Engineer: The target is a bacterial protein listed as dihydroorotate dehydrogenase: MDAEIRLVYVTTPDPDIARAIARDVVAGGLAACANILPGMESLYRWLGKLAQAAETVLILKCRAAGFAALAARVKALHPYDVPCIIALPVSDGTPDYLNWLVRESAGVAMPVDEETM

The starting binder is a nanobody: EVQLVESGGGLVQPGRSLTLSCAASGFTIKYKAMGWYRQAPGKQRELVAAINVDTTVYADSVKGRFTISRDNAKNSIYLQMNSLRPEDTALYYCAAARGRGSSGFKYWGQGTQVTVSS

Structure prediction before any mutation:
């Protein structure tokens, strides 16, 4: 059965944070893969001013059924208390790639205190 | 445990300068918006200065006299207060937001008293 797939858009303060999150959630099988795009520029209202910051986009791909667990883990690892974590439905894709995504995002988070997980 | 510890308050004469320090522990200030608030007796707590990445904000009453700064290596922020006035008398609090873009401050220090009097 093909599960619905989510493209999950996350922003992080820098690429090192994005890498740390990506390593954790991909190794744990919560996301099938991660794309890390540094050099993004954020523009937003902050305390009556227009604030600007260089940030990093982290894109994750997962099953819809796994999104809640993925989002919770990303939030736990994220330095912001209220990070940007949003999902878009994937309406189509090449069958081999979508099958791979489903297979590789079925996992369970592996705690760091498990040596042979 | 998250902690913010202010220091540097005291009694000073009008026109003098004072530097407040706030040391953070239990989190990294690099990723948070940080600020200084003050509360005078009988008044509401008000924002004095805040800093977020490349952006600083100052209350109109302190612009040109106060400067907020951060030192990520020491995990600390500072408030340089020049040309102090009696109306600057207040309990000064260090605050940290939930994240870089948040305008809500979640973490607070105990405060340090600044008294400007002749």
């Amino acid at each position: 059965m093909d599960a619905e797939i989510r493209l999950v858009y996350v922003t992080t303060p820098d690429p090192d944070i994005a890498r740390a999150i990506a390593r954790d959630v991909v190794a744990g099988g919560l996301a099938a893969c991660a794309n890390i795009l540094p050099g993004m520029e954020s523009l937003y209202r902050w305390l009556g001013k227009l604030a600007q910051a260089a940030e990093t986009v982290l894109i994750l791909k997962c099953r819809a059924a796994g999104f809640a667990a993925l989002a919770a883990r990303v939030k736990a690892l994220h330095p912001y208390d209220v990070p940007c974590i949003i999902a878009l439905p994937v309406s189509d894709g090449t069958p081999d790639y979508l099958n791979w995504l489903v297979r590789e995002s079925a996992g369970v988070a592996m705690p760091v205190d498990e040596e042979t997980m | 445990e998250v902690q913010l510890v202010e220091s540097g308050g005291g009694l000073v004469q009008p026109g003098r300068s004072l530097t407040l320090s706030c040391a953070a522990s239990g989190f990294t200030i690099k990723y948070k918006a940080m600020g200084w608030y003050r509360q005078a007796p009988g008044k509401q707590r008000e924002l004095v200065a805040a800093i977020n990445v490349d952006t600083t904000v100052y209350a109109d009453s302190v612009k040109g006299r106060f400067t907020i700064s951060r030192d990520n290596a020491k995990n600390s922020i500072y408030l340089q207060m020049n040309s102090l006035r009696p109306e600057d008398t207040a309990l000064y609090y260090c605050a940290a937001a939930r994240g870089r873009g948040s305008s809500g401050f979640k973490y607070w220090g105990q405060g340090t008293q600044v008294t400007v009097s002749s």

Where do they meet?

Analyst: CDR1 lies against target P13, D14, I17 and P79, CDR2 gathers around target Y44, W46 and K49, and CDR3 reaches target L47, Y80 and D81. All structures and binding changes here are computed predictions, not measurements. Mutations are always in the binder, and the residues they touch are the target's.

Engineer: N52 hydrogen-bonds to Y44 and rests on W46, and the S102 backbone bonds to W46. Should N52->D with S102->A go into affinity maturation?

Analyst: Optional; predicted binding seems unaffected, so the start remains the working design. Those contacts all persist, suggesting that aspartate can stand in for asparagine and that the serine hydroxyl is dispensable here.

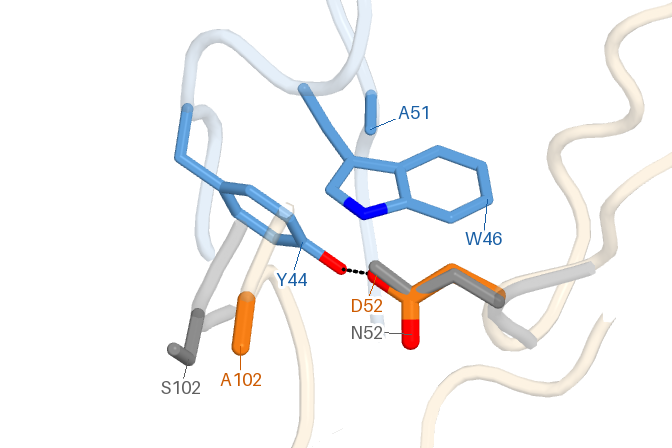
N52->D and S102->A near target Y44, W46 and A51, with old side chains gray, new ones orange and target residues blue. Here and below, any dashes link polar atoms that lie close in one sampled model; the text goes by what most predictions agree on, which may be fewer bonds.

Engineer: In CDR3, R100 touches P13 and Y80, while G101 grazes Y44 and W46. After R100->I and G101->R, does the nanobody bind more or less avidly?

Analyst: More avidly, the prediction says, and this becomes the working design. I100 keeps Y80, while R101 lies on Y44 and forms a salt bridge with E55. That pairing may outweigh binder Y31 losing D14 and I17, though neither mutation is isolated.

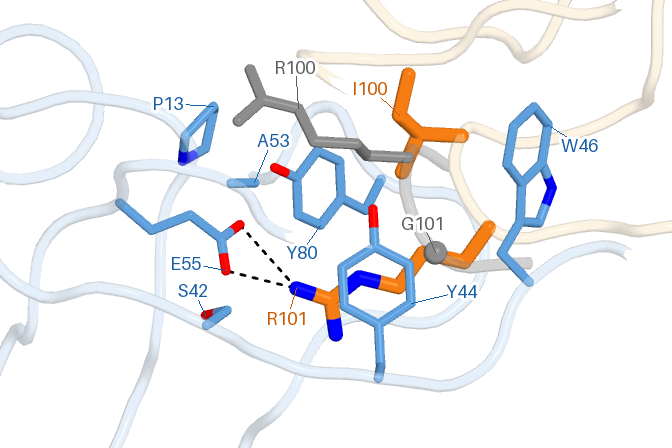
R100->I and G101->R near target P13, Y44, E55 and Y80.

Engineer: Y31 now touches P13 and P79, and S102 still bonds to W46. Is binding preserved with Y31->I and S102->V?

Analyst: No, predicted binding is greatly reduced. I31 keeps both prolines and adds Y80, but V102 loses the backbone bond. Removing the aromatic ring or placing a branched residue beside W46 could be responsible.

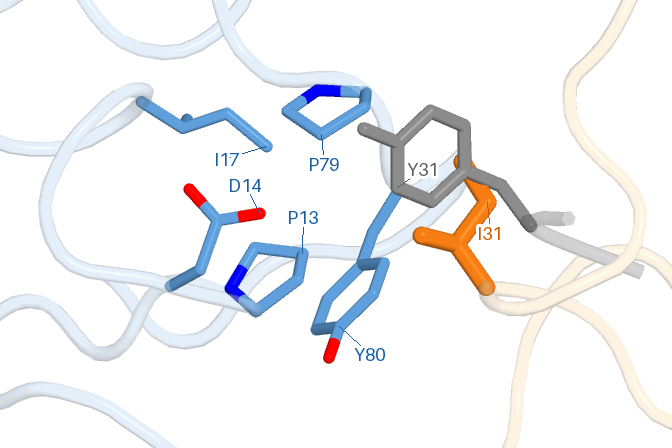
Y31->I near target P13, P79 and Y80.

Engineer: A33 in CDR1 sits against W46, and R101 engages Y44 and E55. What's the outcome of A33->F with R101->L?

Analyst: A large predicted reduction. The binder cannot be placed reliably, so its contacts are unknown. Phenylalanine may crowd W46, and leucine has no charge to offer E55.

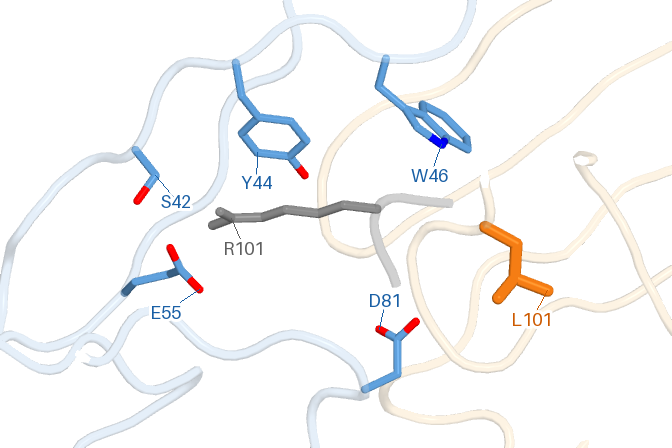
R101->L, overlaid on the earlier design's pose, near target Y44, W46 and E55.

Engineer: I51 only brushes W46, while N52 bonds to Y44. Should I51->D with N52->Y go forward?

Analyst: No; the pair seems to undermine modelled binding severely. Y52 touches Y44 and W46 without the hydrogen bond, and binder S102 loses its bond to W46. D51 may also put a charge into the nanobody's core.

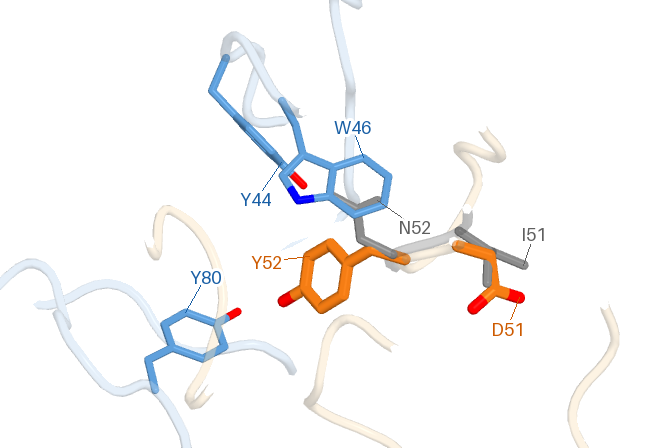
I51->D and N52->Y near target Y44, W46 and Y80.

Engineer: R101 pairs with E55, and F105 now has no stable partner. After R101->L and F105->Q, is binding tighter or weaker?

Analyst: Much weaker in the prediction, with no dependable pose. Both designs containing L101 fare this way, which points toward the lost arginine without proving it.

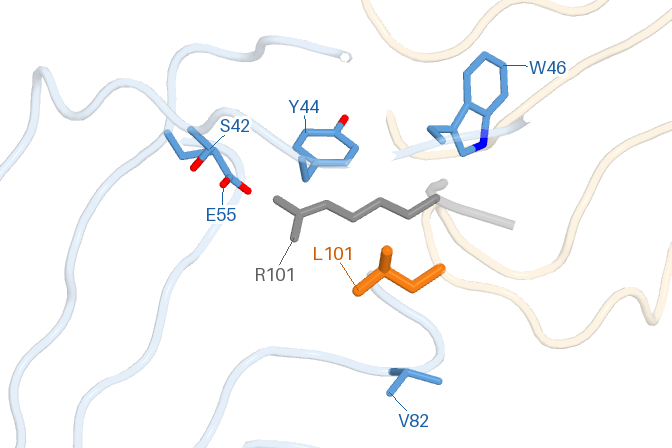
R101->L near target S42, Y44 and E55.

Engineer: A50 in CDR2 touches W46, and R101 holds Y44 and E55. Is binding preserved with A50->I and R101->Y?

Analyst: No, it's predicted to fall. Y101 meets Y44 and Y80 but offers E55 only a neutral hydrogen bond. I50 keeps W46 while binder A33 and T55 lose it, suggesting that the added bulk displaces its neighbors.

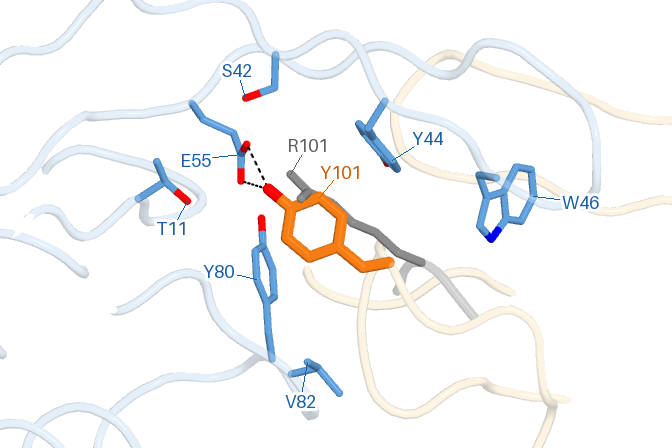
R101->Y near target Y44, E55 and Y80.

Engineer: K32 currently has no lasting contact, and S103 touches L47. What's the outcome of K32->Y with S103->T?

Analyst: A predicted improvement, giving a new working design. Y32 finds no steady partner and T103 stays on L47, but binder Y31 regains D14 and I17, and binder V57 reaches L47. The benefit may come indirectly, through how the loops settle.

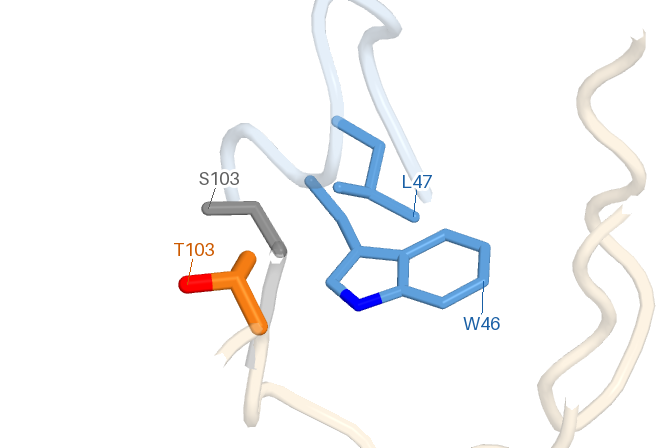
S103->T near target W46 and L47.

Engineer: Y31 covers P13, I17 and P79 and bonds to D14; R101 engages S42, Y44 and E55. Should Y31->V with R101->Y go into maturation?

Analyst: No; expected binding drops sharply. V31 reaches only the prolines, and Y101 again trades the salt bridge for a hydrogen bond. Both patches probably lose useful polar interactions.

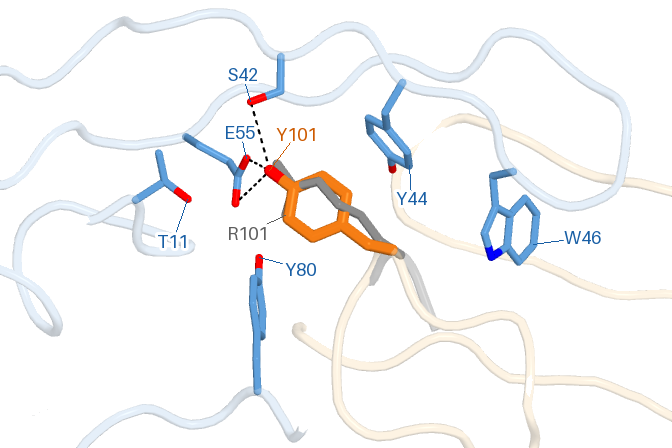
R101->Y near target S42, Y44, E55 and Y80.

Engineer: I100 rests on Y80, beside the bridge from R101 to E55. After I100->H and R101->M, does the nanobody bind more or less avidly?

Analyst: Far less avidly, as modelled. H100 adds Y44 and a hydrogen bond to Y80, but M101 merely grazes V82, and binder S102 loses its W46 bond. A long neutral chain apparently cannot replace arginine.

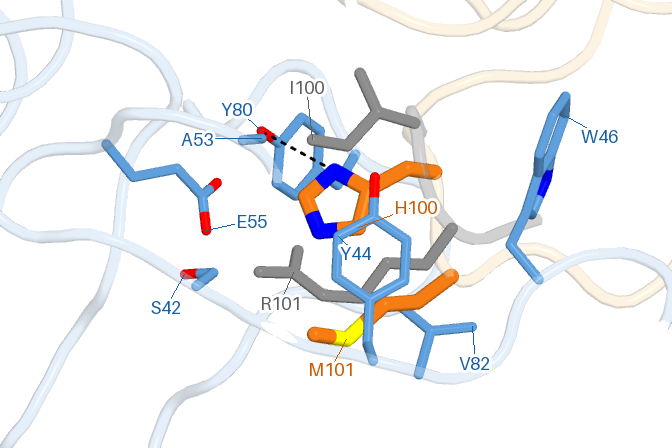
I100->H and R101->M near target Y44, E55, Y80 and V82.

Engineer: N52 bonds to Y44, and G99 skims P79, Y80 and D81. Does binding survive N52->P with G99->D?

Analyst: It's reduced in the prediction. D99 bonds to the backbone of D81 and V82, but P52 keeps only W46. Losing the Y44 bond, or glycine's flexibility, may cost more than the new bonds return.

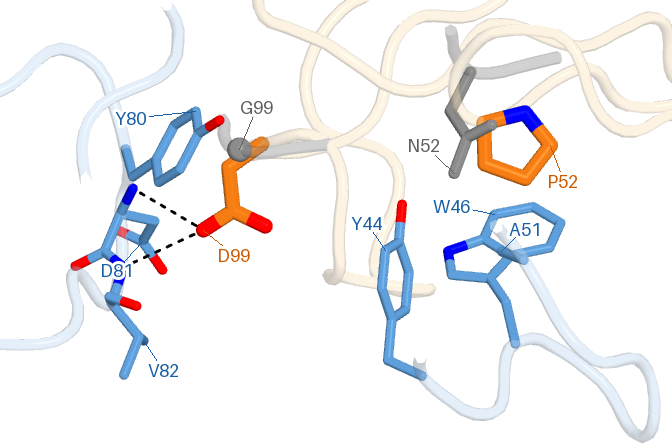
N52->P and G99->D near target Y44, W46, D81 and V82.

Engineer: Y32 has no steady partner, while V57 nestles against W46, L47 and K49. What comes of Y32->R with V57->P?

Analyst: A large reduction in computed binding. R32 gains a salt bridge with D81 and P57 keeps valine's partners, but binder T56 loses its backbone bond to K49, and binder K30 its bridge to D14. Proline plausibly distorts this stretch of CDR2.

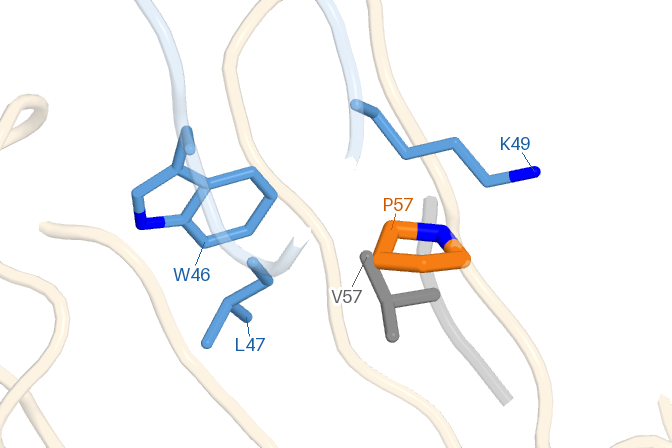
V57->P near target W46, L47 and K49.

Engineer: The S102 backbone bonds to W46, and T103 touches L47. Should S102->T with T103->I be kept?

Analyst: No; they seem to weaken predicted binding. Both interactions remain, so the contacts don't explain the result.

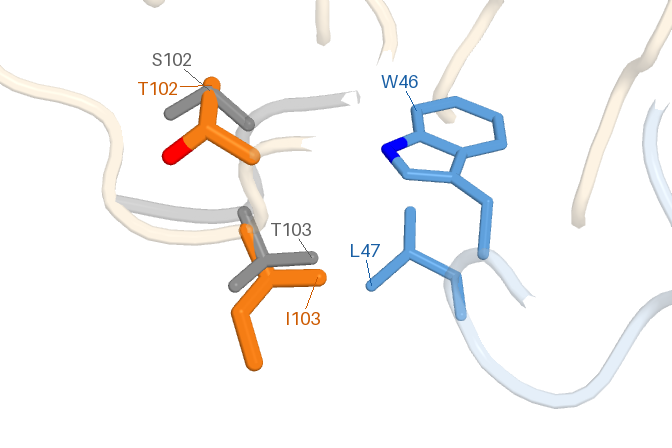
S102->T and T103->I near target W46 and L47.

Engineer: N52 bonds to Y44, and D54 just reaches target Q52. After N52->I and D54->K, is binding stronger or weaker?

Analyst: Weaker, by prediction. I52 lies against Y44, W46 and A51, K54 has no stable partner, and binder V53 leaves target A53. Hydrophobic contact seems a poor substitute for the Y44 bond, though the charge reversal may contribute.

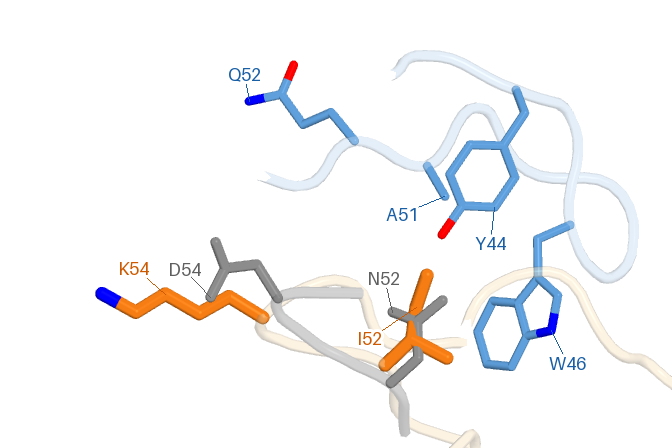
N52->I and D54->K near target Y44, W46, A51 and Q52.

Engineer: G99 lightly touches the target's Y80 loop, and S102 bonds to W46. Is binding preserved with G99->L and S102->L?

Analyst: No, it's predicted to fall steeply. No trustworthy pose emerges; perhaps CDR3 lacks room for leucines at these small positions.

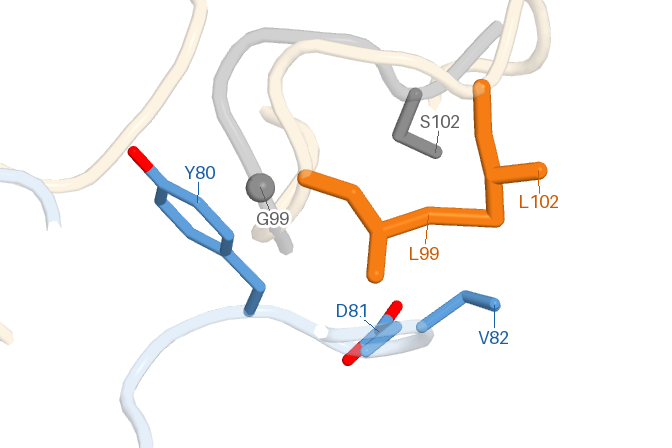
G99->L and S102->L near target Y80, D81 and V82.

Engineer: A50 and V57 both touch W46, with V57 also on L47 and K49. What's the outcome of A50->V with V57->F?

Analyst: A large predicted reduction. V50 adds L47, but F57 retains only K49, and binder A33 loses W46. Larger side chains probably spoil the close fit around the tryptophan.

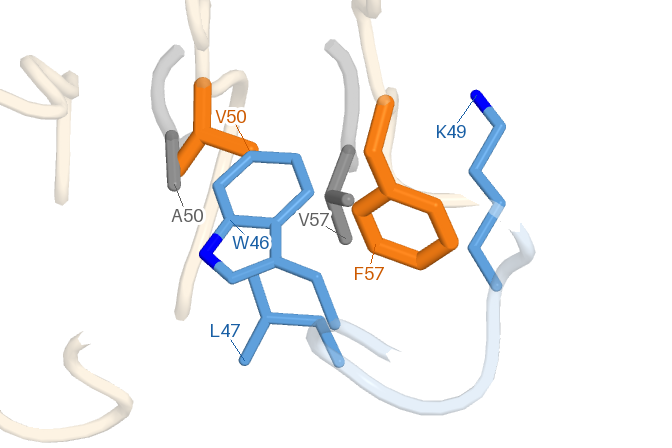
A50->V and V57->F near target W46, L47 and K49.

Engineer: Y31 spans P13, D14, I17 and P79, and V57 spans W46, L47 and K49. Should Y31->Q with V57->L advance?

Analyst: No; modelled binding suffers badly. Q31 keeps only the prolines, and L57 slips off W46. Shape likely matters at these positions, beyond being polar or hydrophobic.

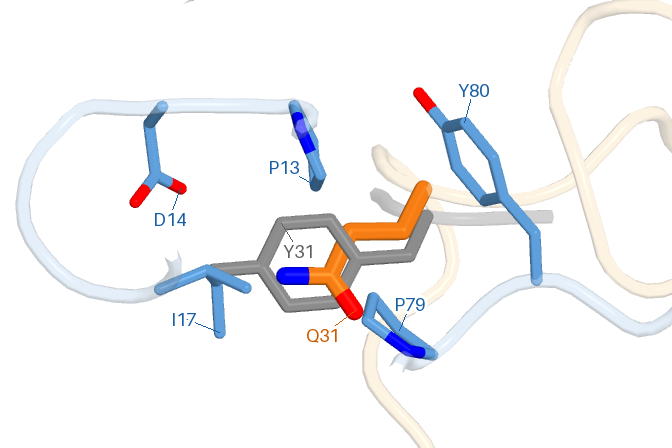
Y31->Q near target P13, D14, I17 and P79.

Engineer: D54 grazes target Q52, and G104 has no regular partner. After D54->N and G104->D, does the nanobody bind more or less avidly?

Analyst: More avidly, the prediction says, so both join the working design. The contacts don't explain it: N54 only brushes Q52, A53 and A54, D104 sits near the like-charged D81, and binder K30 loses its bridge to D14.

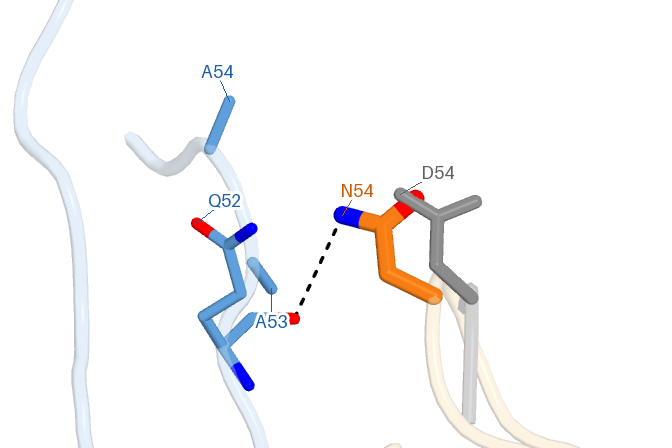
D54->N near target Q52, A53 and A54.

Engineer: Which design ranks best overall?

Analyst: The one carrying K32->Y, D54->N, R100->I, G101->R, S103->T and G104->D. It has a confidently modelled interface and is predicted to bind far better than the start: EVQLVESGGGLVQPGRSLTLSCAASGFTIKYYAMGWYRQAPGKQRELVAAINVNTTVYADSVKGRFTISRDNAKNSIYLQMNSLRPEDTALYYCAAARGIRSTDFKYWGQGTQVTVSS

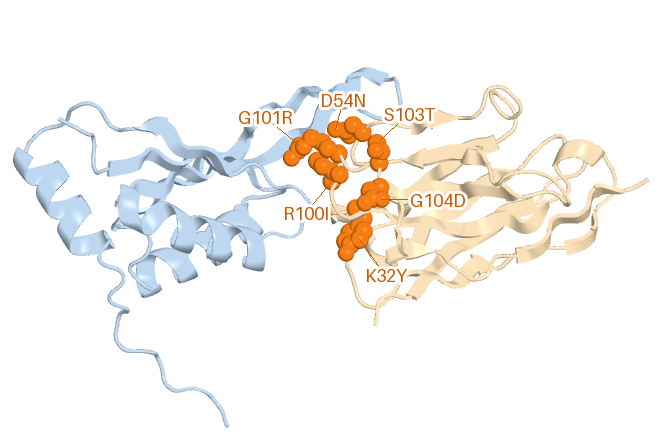
The final complex, with the target pale blue, the binder pale orange and side chains that differ from the start as orange spheres.

Engineer: What does this target want from a binder?

Analyst: The predictions favor a snug, compact surround for target W46, made of binder A33, A50 and V57, plus a short polar residue at 52, asparagine or aspartate, bonding to target Y44. They favor tyrosine at 31, whose ring and hydroxyl suit the target's prolines and D14. In CDR3, they favor arginine at 101 for target Y44 and E55, with isoleucine at 100 on target Y80, a small residue at 102 and threonine at 103 on target L47. Binder R98 holds the target loop from H78 to D81.

They disfavor extra bulk at 33, 50 or 57, proline in CDR2, neutral residues at 101, and replacing Y31 or G99. Because the mutations come in pairs, each single-position preference remains an inference.